Reshaping a minibinder against a fungal CENP-V/GFA domain protein

The surface at issue was a patch of strands and adjoining loops on a CENP-V/GFA domain-containing protein from Agaricales. Every pose and verdict here was a computer model's view of the interface, not a laboratory result.

Target: MPADSSTTSNTTTTTTTASTPDQKLRTGSCLCGGVRYEVRGEPITTRVCHCANCKKATGAAFMTNGFFKEGQIRTIQGADLLKSFPDLNTESGTPLNRFFCSVCGSNVFLRSDPSGTRYDDIHIIALGTLDAPVEWSE

Starting binder: SLKEEAKIFFNDLDELIYYPESEIIAKLDKIIEKFPLPNLIVMMDILEEYLSELKEEIKESAPDSPLAEYYKALYEMFEKILKHIKEVYKRKQ

Computed backbone of the complex, before any changes:
Amino acid sequence: MPADSSTTSNTTTTTTTASTPDQKLRTGSCLCGGVRYEVRGEPITTRVCHCANCKKATGAAFMTNGFFKEGQIRTIQGADLLKSFPDLNTESGTPLNRFFCSVCGSNVFLRSDPSGTRYDDIHIIALGTLDAPVEWSE
Amino acid sequence: SLKEEAKIFFNDLDELIYYPESEIIAKLDKIIEKFPLPNLIVMMDILEEYLSELKEEIKESAPDSPLAEYYKALYEMFEKILKHIKEVYKRKQ
């Protein structure tokens, strides 16, 4: 299946990549493979989060987060399997919605509710869900 | 107007964030290399406004949360861009 994860898609010289030829295509999935997504280009930034809620959400000592614009990410399979948990942080006033696969529990995306700012179109990918090894350092 | 032109230009700033941080300054230079000094002043003013907004978002976010870290990262990036534009402005004087 590697051809499906490639922007060159070499079967159909496909024209969808012509407008942004230098943007790298990456794919990701949940543990069971039911949720699959593509992300194009580089993240705005990457961060390691040690907060208690990220630890509880993942069961790990930290969570690695990639920050992307909404338009960089496309869910190609299993959007209906994603459920969200509104992580209500009373001090911030804005919930952080944690999206996970309802079949296997993998945390895939995080997004705050829209607040009417220029930053509302940002989605966070849990970088451990990328199919290839994570390339970015902390 | 100069302010309108600078804002239109910064509406395309989002395209720059597709690129590695190391490439952003070089691409920014291609964008602003022909800008008159008044346009650079307006761009710096707009960036100061963005930084002020981000400072408020950081203040209102839960400490050390993913959102707080995201706003801090944006703040750092815009701060670097502003510093660079200030250097270009100084050289053109």

Each step mutated the incumbent, the best design so far. The helical starting binder could not be placed reliably on the target.

The first step was E53D+L54V+L74N+E76D, at positions with no known partners. With these introduced, the predicted verdict for binding was impairment. The variant also lacked a dependable pose, so contacts offered no explanation.

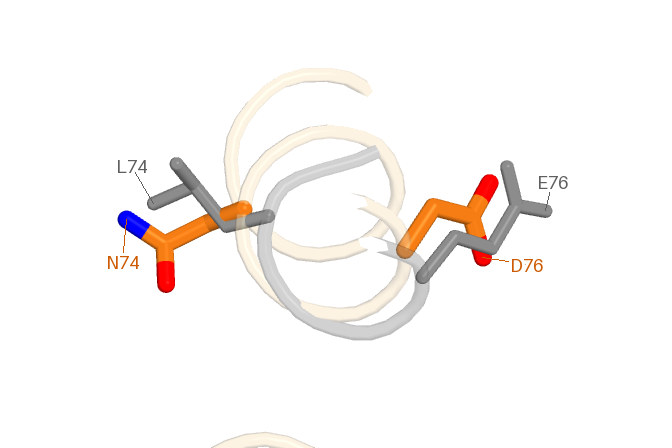
L74N+E76D, with the old binder laid onto the new pose and no target residue near enough to draw (close-ups show old side chains gray, new ones orange and target residues blue). Each close-up shows one of several predicted models, with close polar atoms joined by dashes; some don't hold up in repeat predictions, and the text doesn't count them.

E15I replaced an acid in the first helix, likewise without assigned contacts. It appeared to impair predicted binding. Placement stayed uncertain, and the cause unclear.

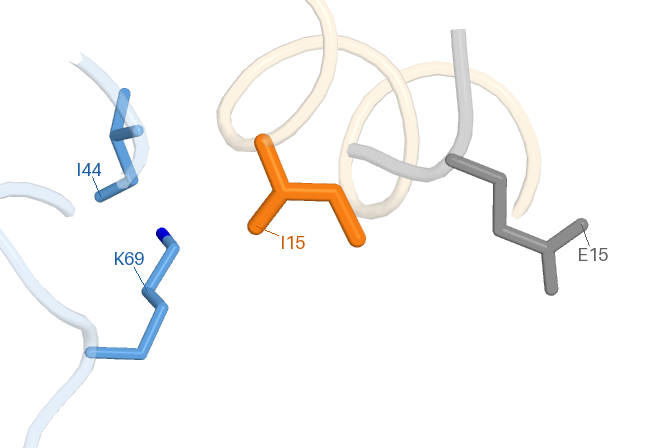
E15I near target I44 and K69, with the old binder laid onto the new pose.

Y19F+Y50N+E57R+E60Y changed one loop position and three in the third helix, none with established partners. Predicted association was disfavored relative to the incumbent, again with no trustworthy interface to interpret.

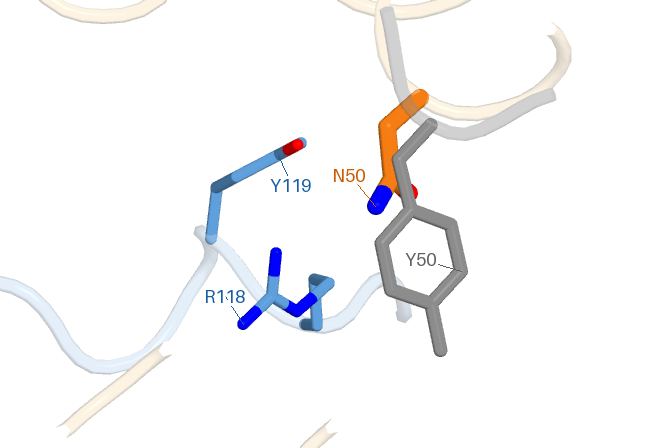
Y50N near target R118 and Y119.

Y18D+Y19R+P66Y+Y70I exchanged three tyrosines and a proline, whose contacts were unknown. The computed verdict was impairment. The binder remained unplaced, and no single mutation could be blamed.

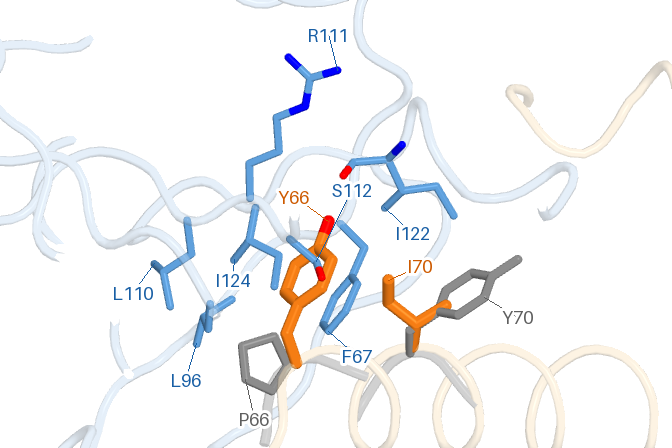
P66Y+Y70I near target F67, L96, I122 and I124, with the old binder laid onto the new pose.

P66H altered only that proline, in the fourth helix. It appeared to improve predicted binding greatly, and the variant became the incumbent. A credible pose emerged, with H66 against target C49, F67, L96 and I124 and hydrogen-bonded to target N65. Histidine probably suited this mostly hydrophobic site by offering a compact ring with polar nitrogens. Losing proline was not sufficient in every setting, since the variant containing tyrosine here had fared poorly.

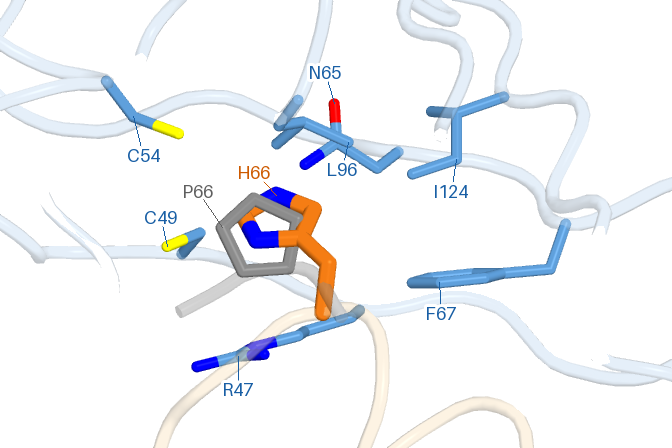
P66H among target C49, N65, F67, L96 and I124.

Next came Y18L+E69I. Binder Y18 had touched target I44, K69 and Q72 and shared a backbone hydrogen bond with target E42, while binder E69 had rested on target R47. Predicted association was favored over the incumbent, and both mutations were kept. L18 retained the backbone bond and the Q72 contact, and I69 reached target F67 as well as R47. Binder E15 gained a hydrogen bond to target Q23 and a salt bridge to target R40, while binder D14, S65 and H66 each lost a hydrogen bond. Isoleucine plausibly suited the aromatic F67 better than an acid did, though neither mutation was tested alone.

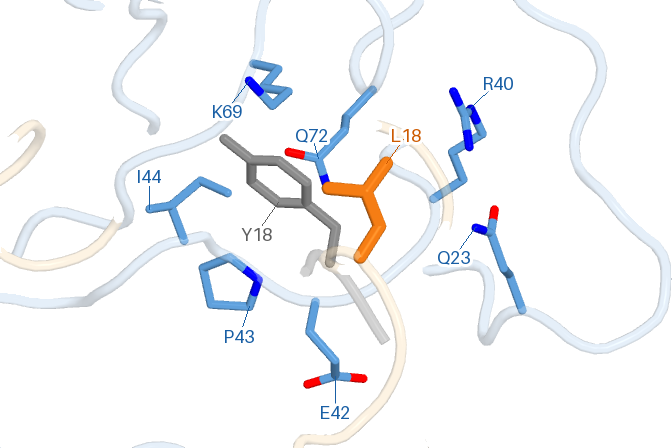
Y18L near target E42, I44, K69 and Q72.

I17F+A73I enlarged two residues that lay against target I44, with A73 also touching target T45. The predicted verdict was severe impairment. The model could no longer place the binder, suggesting that there was little room for extra bulk around I44.

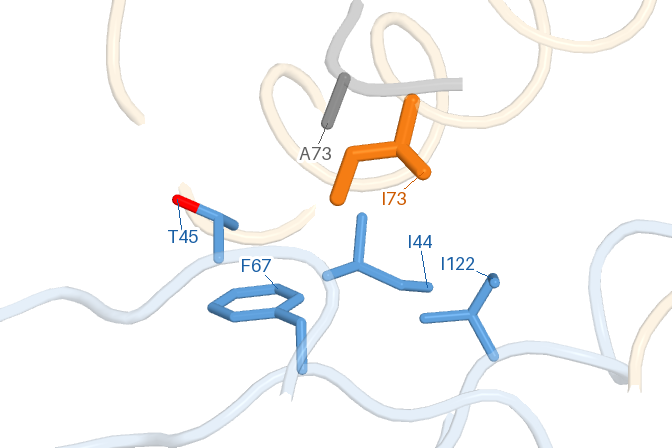
A73I near target I44, T45, F67 and I122.

In Y19S+M77F, the tyrosine had leaned on target D22 and Q23 and hydrogen-bonded to D22, and the methionine had touched target I44. The pair appeared to impair predicted binding sharply. S19 only grazed target E42, and F77 found no lasting partner. Binder L54 gained contact with target Y119, but the salt bridges from binder E15 and K27 to target R40 and D22 disappeared. Serine was probably too short to support this polar edge, although F77 may have shared the blame.

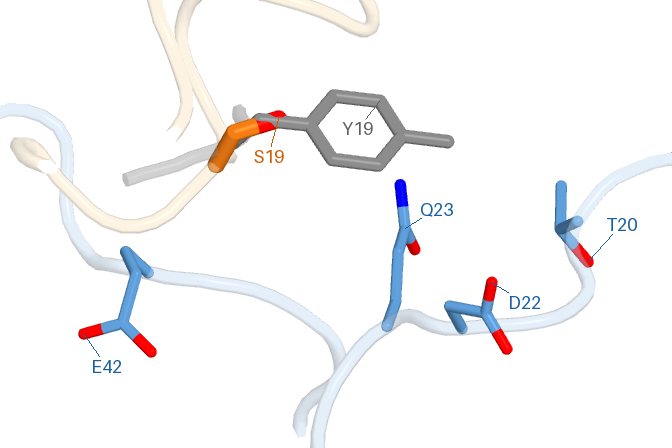
Y19S near target T20, D22, Q23 and E42.

N11G+L13I+I17L+P20A changed two residues without steady contacts, along with I17, on target I44, and P20, on target E42. Predicted association was disfavored relative to the incumbent. The pose shifted, and none of the new residues held on to the target. The shapes of isoleucine and proline may have mattered, or glycine may have loosened the first helix.

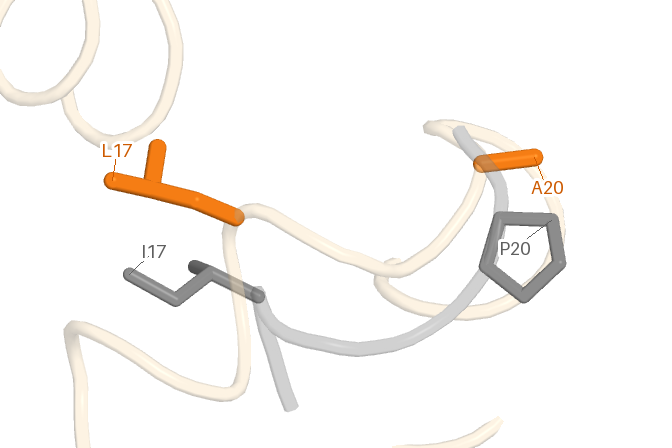
I17L+P20A, with the old binder laid onto the new pose and no target residue near enough to draw.

N11Q+P20K+I69L+A73P replaced the noncontacting N11 and three residues that had met the target: P20 at E42, I69 at R47 and F67, and A73 at I44 and T45. The computed verdict was severe impairment. No reliable pose survived. Proline, which interrupts helical hydrogen bonding, was a likely culprit in the fourth helix, but was not isolated.

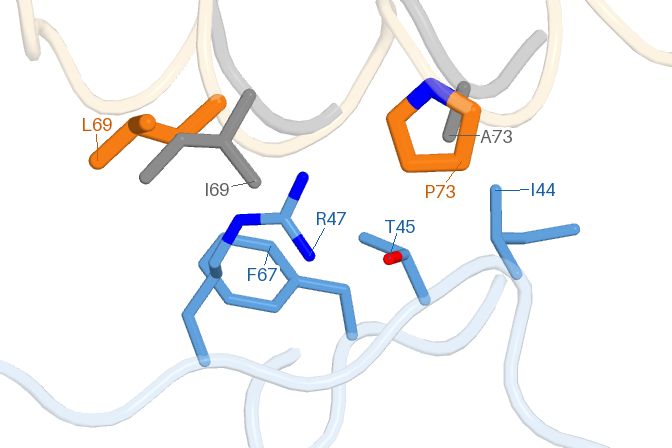
I69L+A73P near target I44, T45, R47 and F67, with the variant laid onto the earlier design's pose.

Y50N+L67R+A73G+M77K followed. On the target, Y50 had touched Y119, L67 had touched T94, and A73 and M77 had both met I44. The set appeared to improve predicted binding, and all four were carried forward. N50 hydrogen-bonded to target R118, R67 lay against target I122, G73 just brushed I44 and T45, and K77 still reached I44, presumably through its hydrocarbon stem. Binder L54 and Y71 gained contacts with target Y119 and T117, respectively, while binder D14 stopped resting on target K69. Glycine may have let the helix settle closer, consistent with the losses when position 73 grew. Y50N had also been in an earlier losing set, so credit stayed with the group.

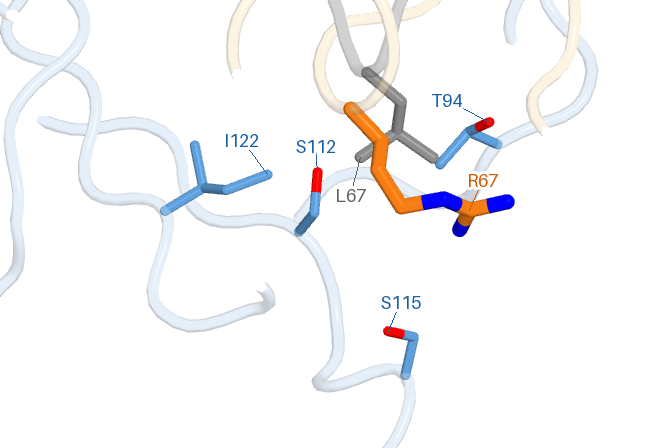
L67R near target T94, S112, S115 and I122.

N50Y+L54V+E57L+A62P changed residues that had contacted target R118, Y119, T117 and S92, respectively. Predicted association was strongly disfavored relative to the incumbent. The pose became unreliable. Shortening L54 or stiffening the loop with proline could have contributed, whereas tyrosine at 50 had been compatible with earlier poses.

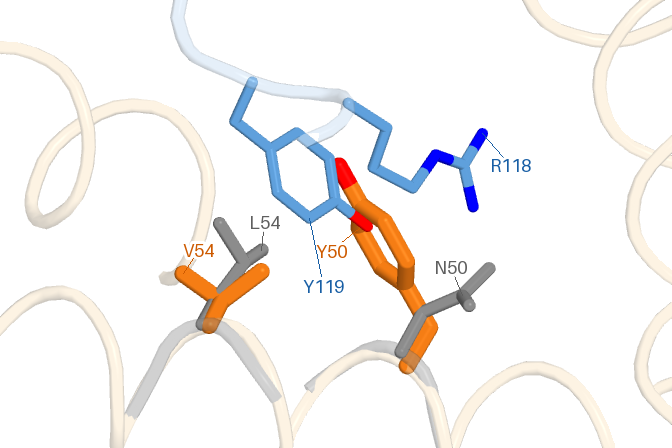
N50Y+L54V near target R118 and Y119, with the variant laid onto the earlier design's pose.

L16I+P36T+I41E+E57L combined three positions lacking steady contacts with E57, which had touched target T117. The predicted verdict was improvement, and this variant became the incumbent. L57 reached both T117 and Y119 of the target, while the other three still had no partners. Binder R67 lost its contact with target I122, and binder Y71 its hydrogen bond to T117. Leucine against an aromatic ring was a plausible benefit, but E57L had also been in the preceding loss, and the other mutations may have acted through the fold.

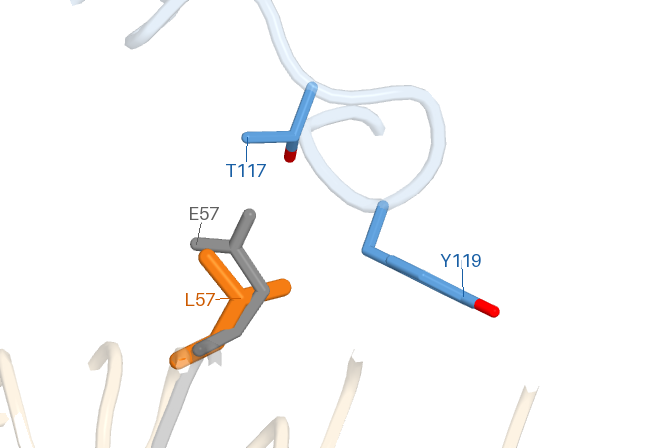
E57L near target T117 and Y119.

I31V+E53D trimmed a noncontacting isoleucine and a glutamate that had formed a salt bridge with target R118 and touched target Y119. It appeared to have essentially no effect on predicted binding, and was not kept. The shorter D53 lost both contacts, suggesting that they contributed little.

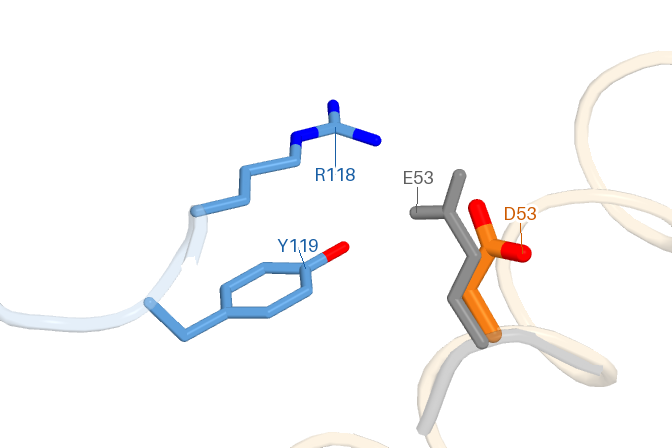
E53D near target R118 and Y119.

K30Q+E53D shortened the same bridging glutamate and changed a lysine with no steady partner. Predicted association was on par with the incumbent, which stayed. D53 again made no lasting contact, strengthening the inference that the bridge was dispensable.

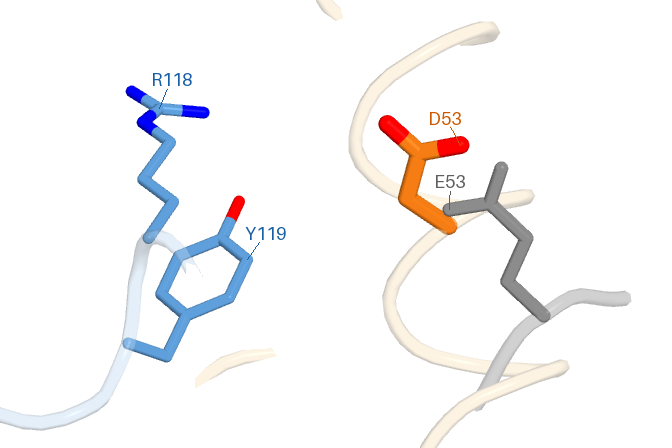
E53D near target R118 and Y119.

E4Q+F78Y altered two helical residues that had not steadily touched the target. The computed verdict was about no change, and the incumbent remained. Neither replacement found a partner, as might be expected of conservative changes outside the interface.

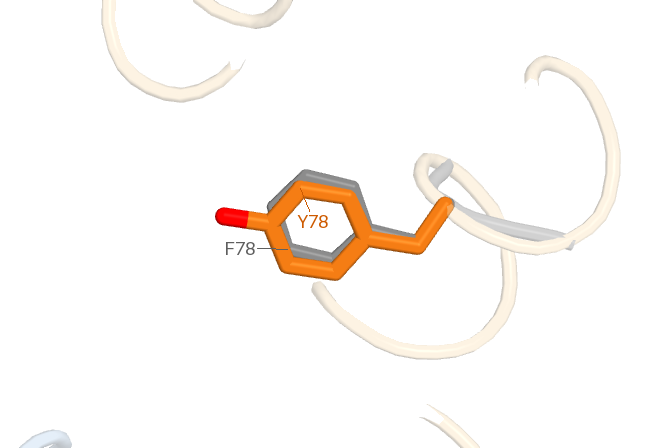
F78Y, with no target residue near enough to draw.

The best design carried L16I+Y18L+P36T+I41E+Y50N+E57L+P66H+L67R+E69I+A73G+M77K. It had a confidently modelled interface and was predicted to bind far better than the start.

Final binder: SLKEEAKIFFNDLDEIILYPESEIIAKLDKIIEKFTLPNLEVMMDILEENLSELKELIKESAPDSHRAIYYKGLYEKFEKILKHIKEVYKRKQ

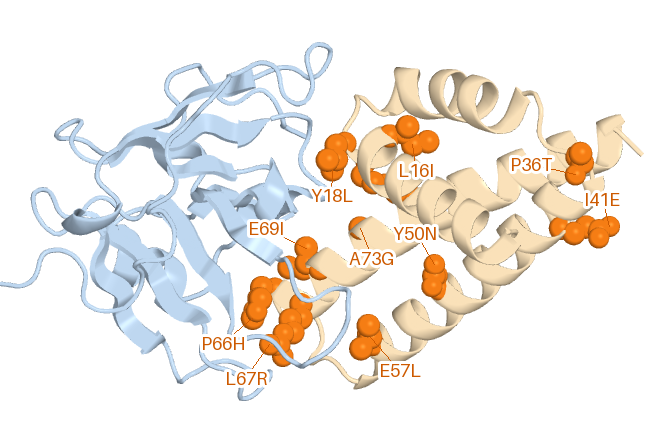
The final complex, with the target pale blue, the binder pale orange and side chains that differ from the start as orange spheres.

The predictions favored a fourth helix fitted to the target's hydrophobic strands. Histidine at binder position 66, against target F67, L96 and I124, was the only gain traced to one mutation. Beside it, binder I69 covered target R47 and F67, and binder Y70 covered target I44, F67 and I122. Target I44 was also met by binder I17, L74 and K77, with a very small residue preferred at 73. Target Y119 drew leucines at binder positions 54, 57 and 74 and a tyrosine at 71.

Around this core, the predictions favored polar partners. Binder D14, E15, K27 and D64 paired with target K69, R40, D22 and R47, respectively, binder Y19 hydrogen-bonded to D22, and binder N50 and R67 bonded to target R118 and the backbone of target D113. The salt bridge from binder E53 seemed optional. The changes to avoid, all judged in combinations, were replacing binder I17 or P20, shrinking Y19 or L54, putting bulk or proline at 73, and putting phenylalanine at 77.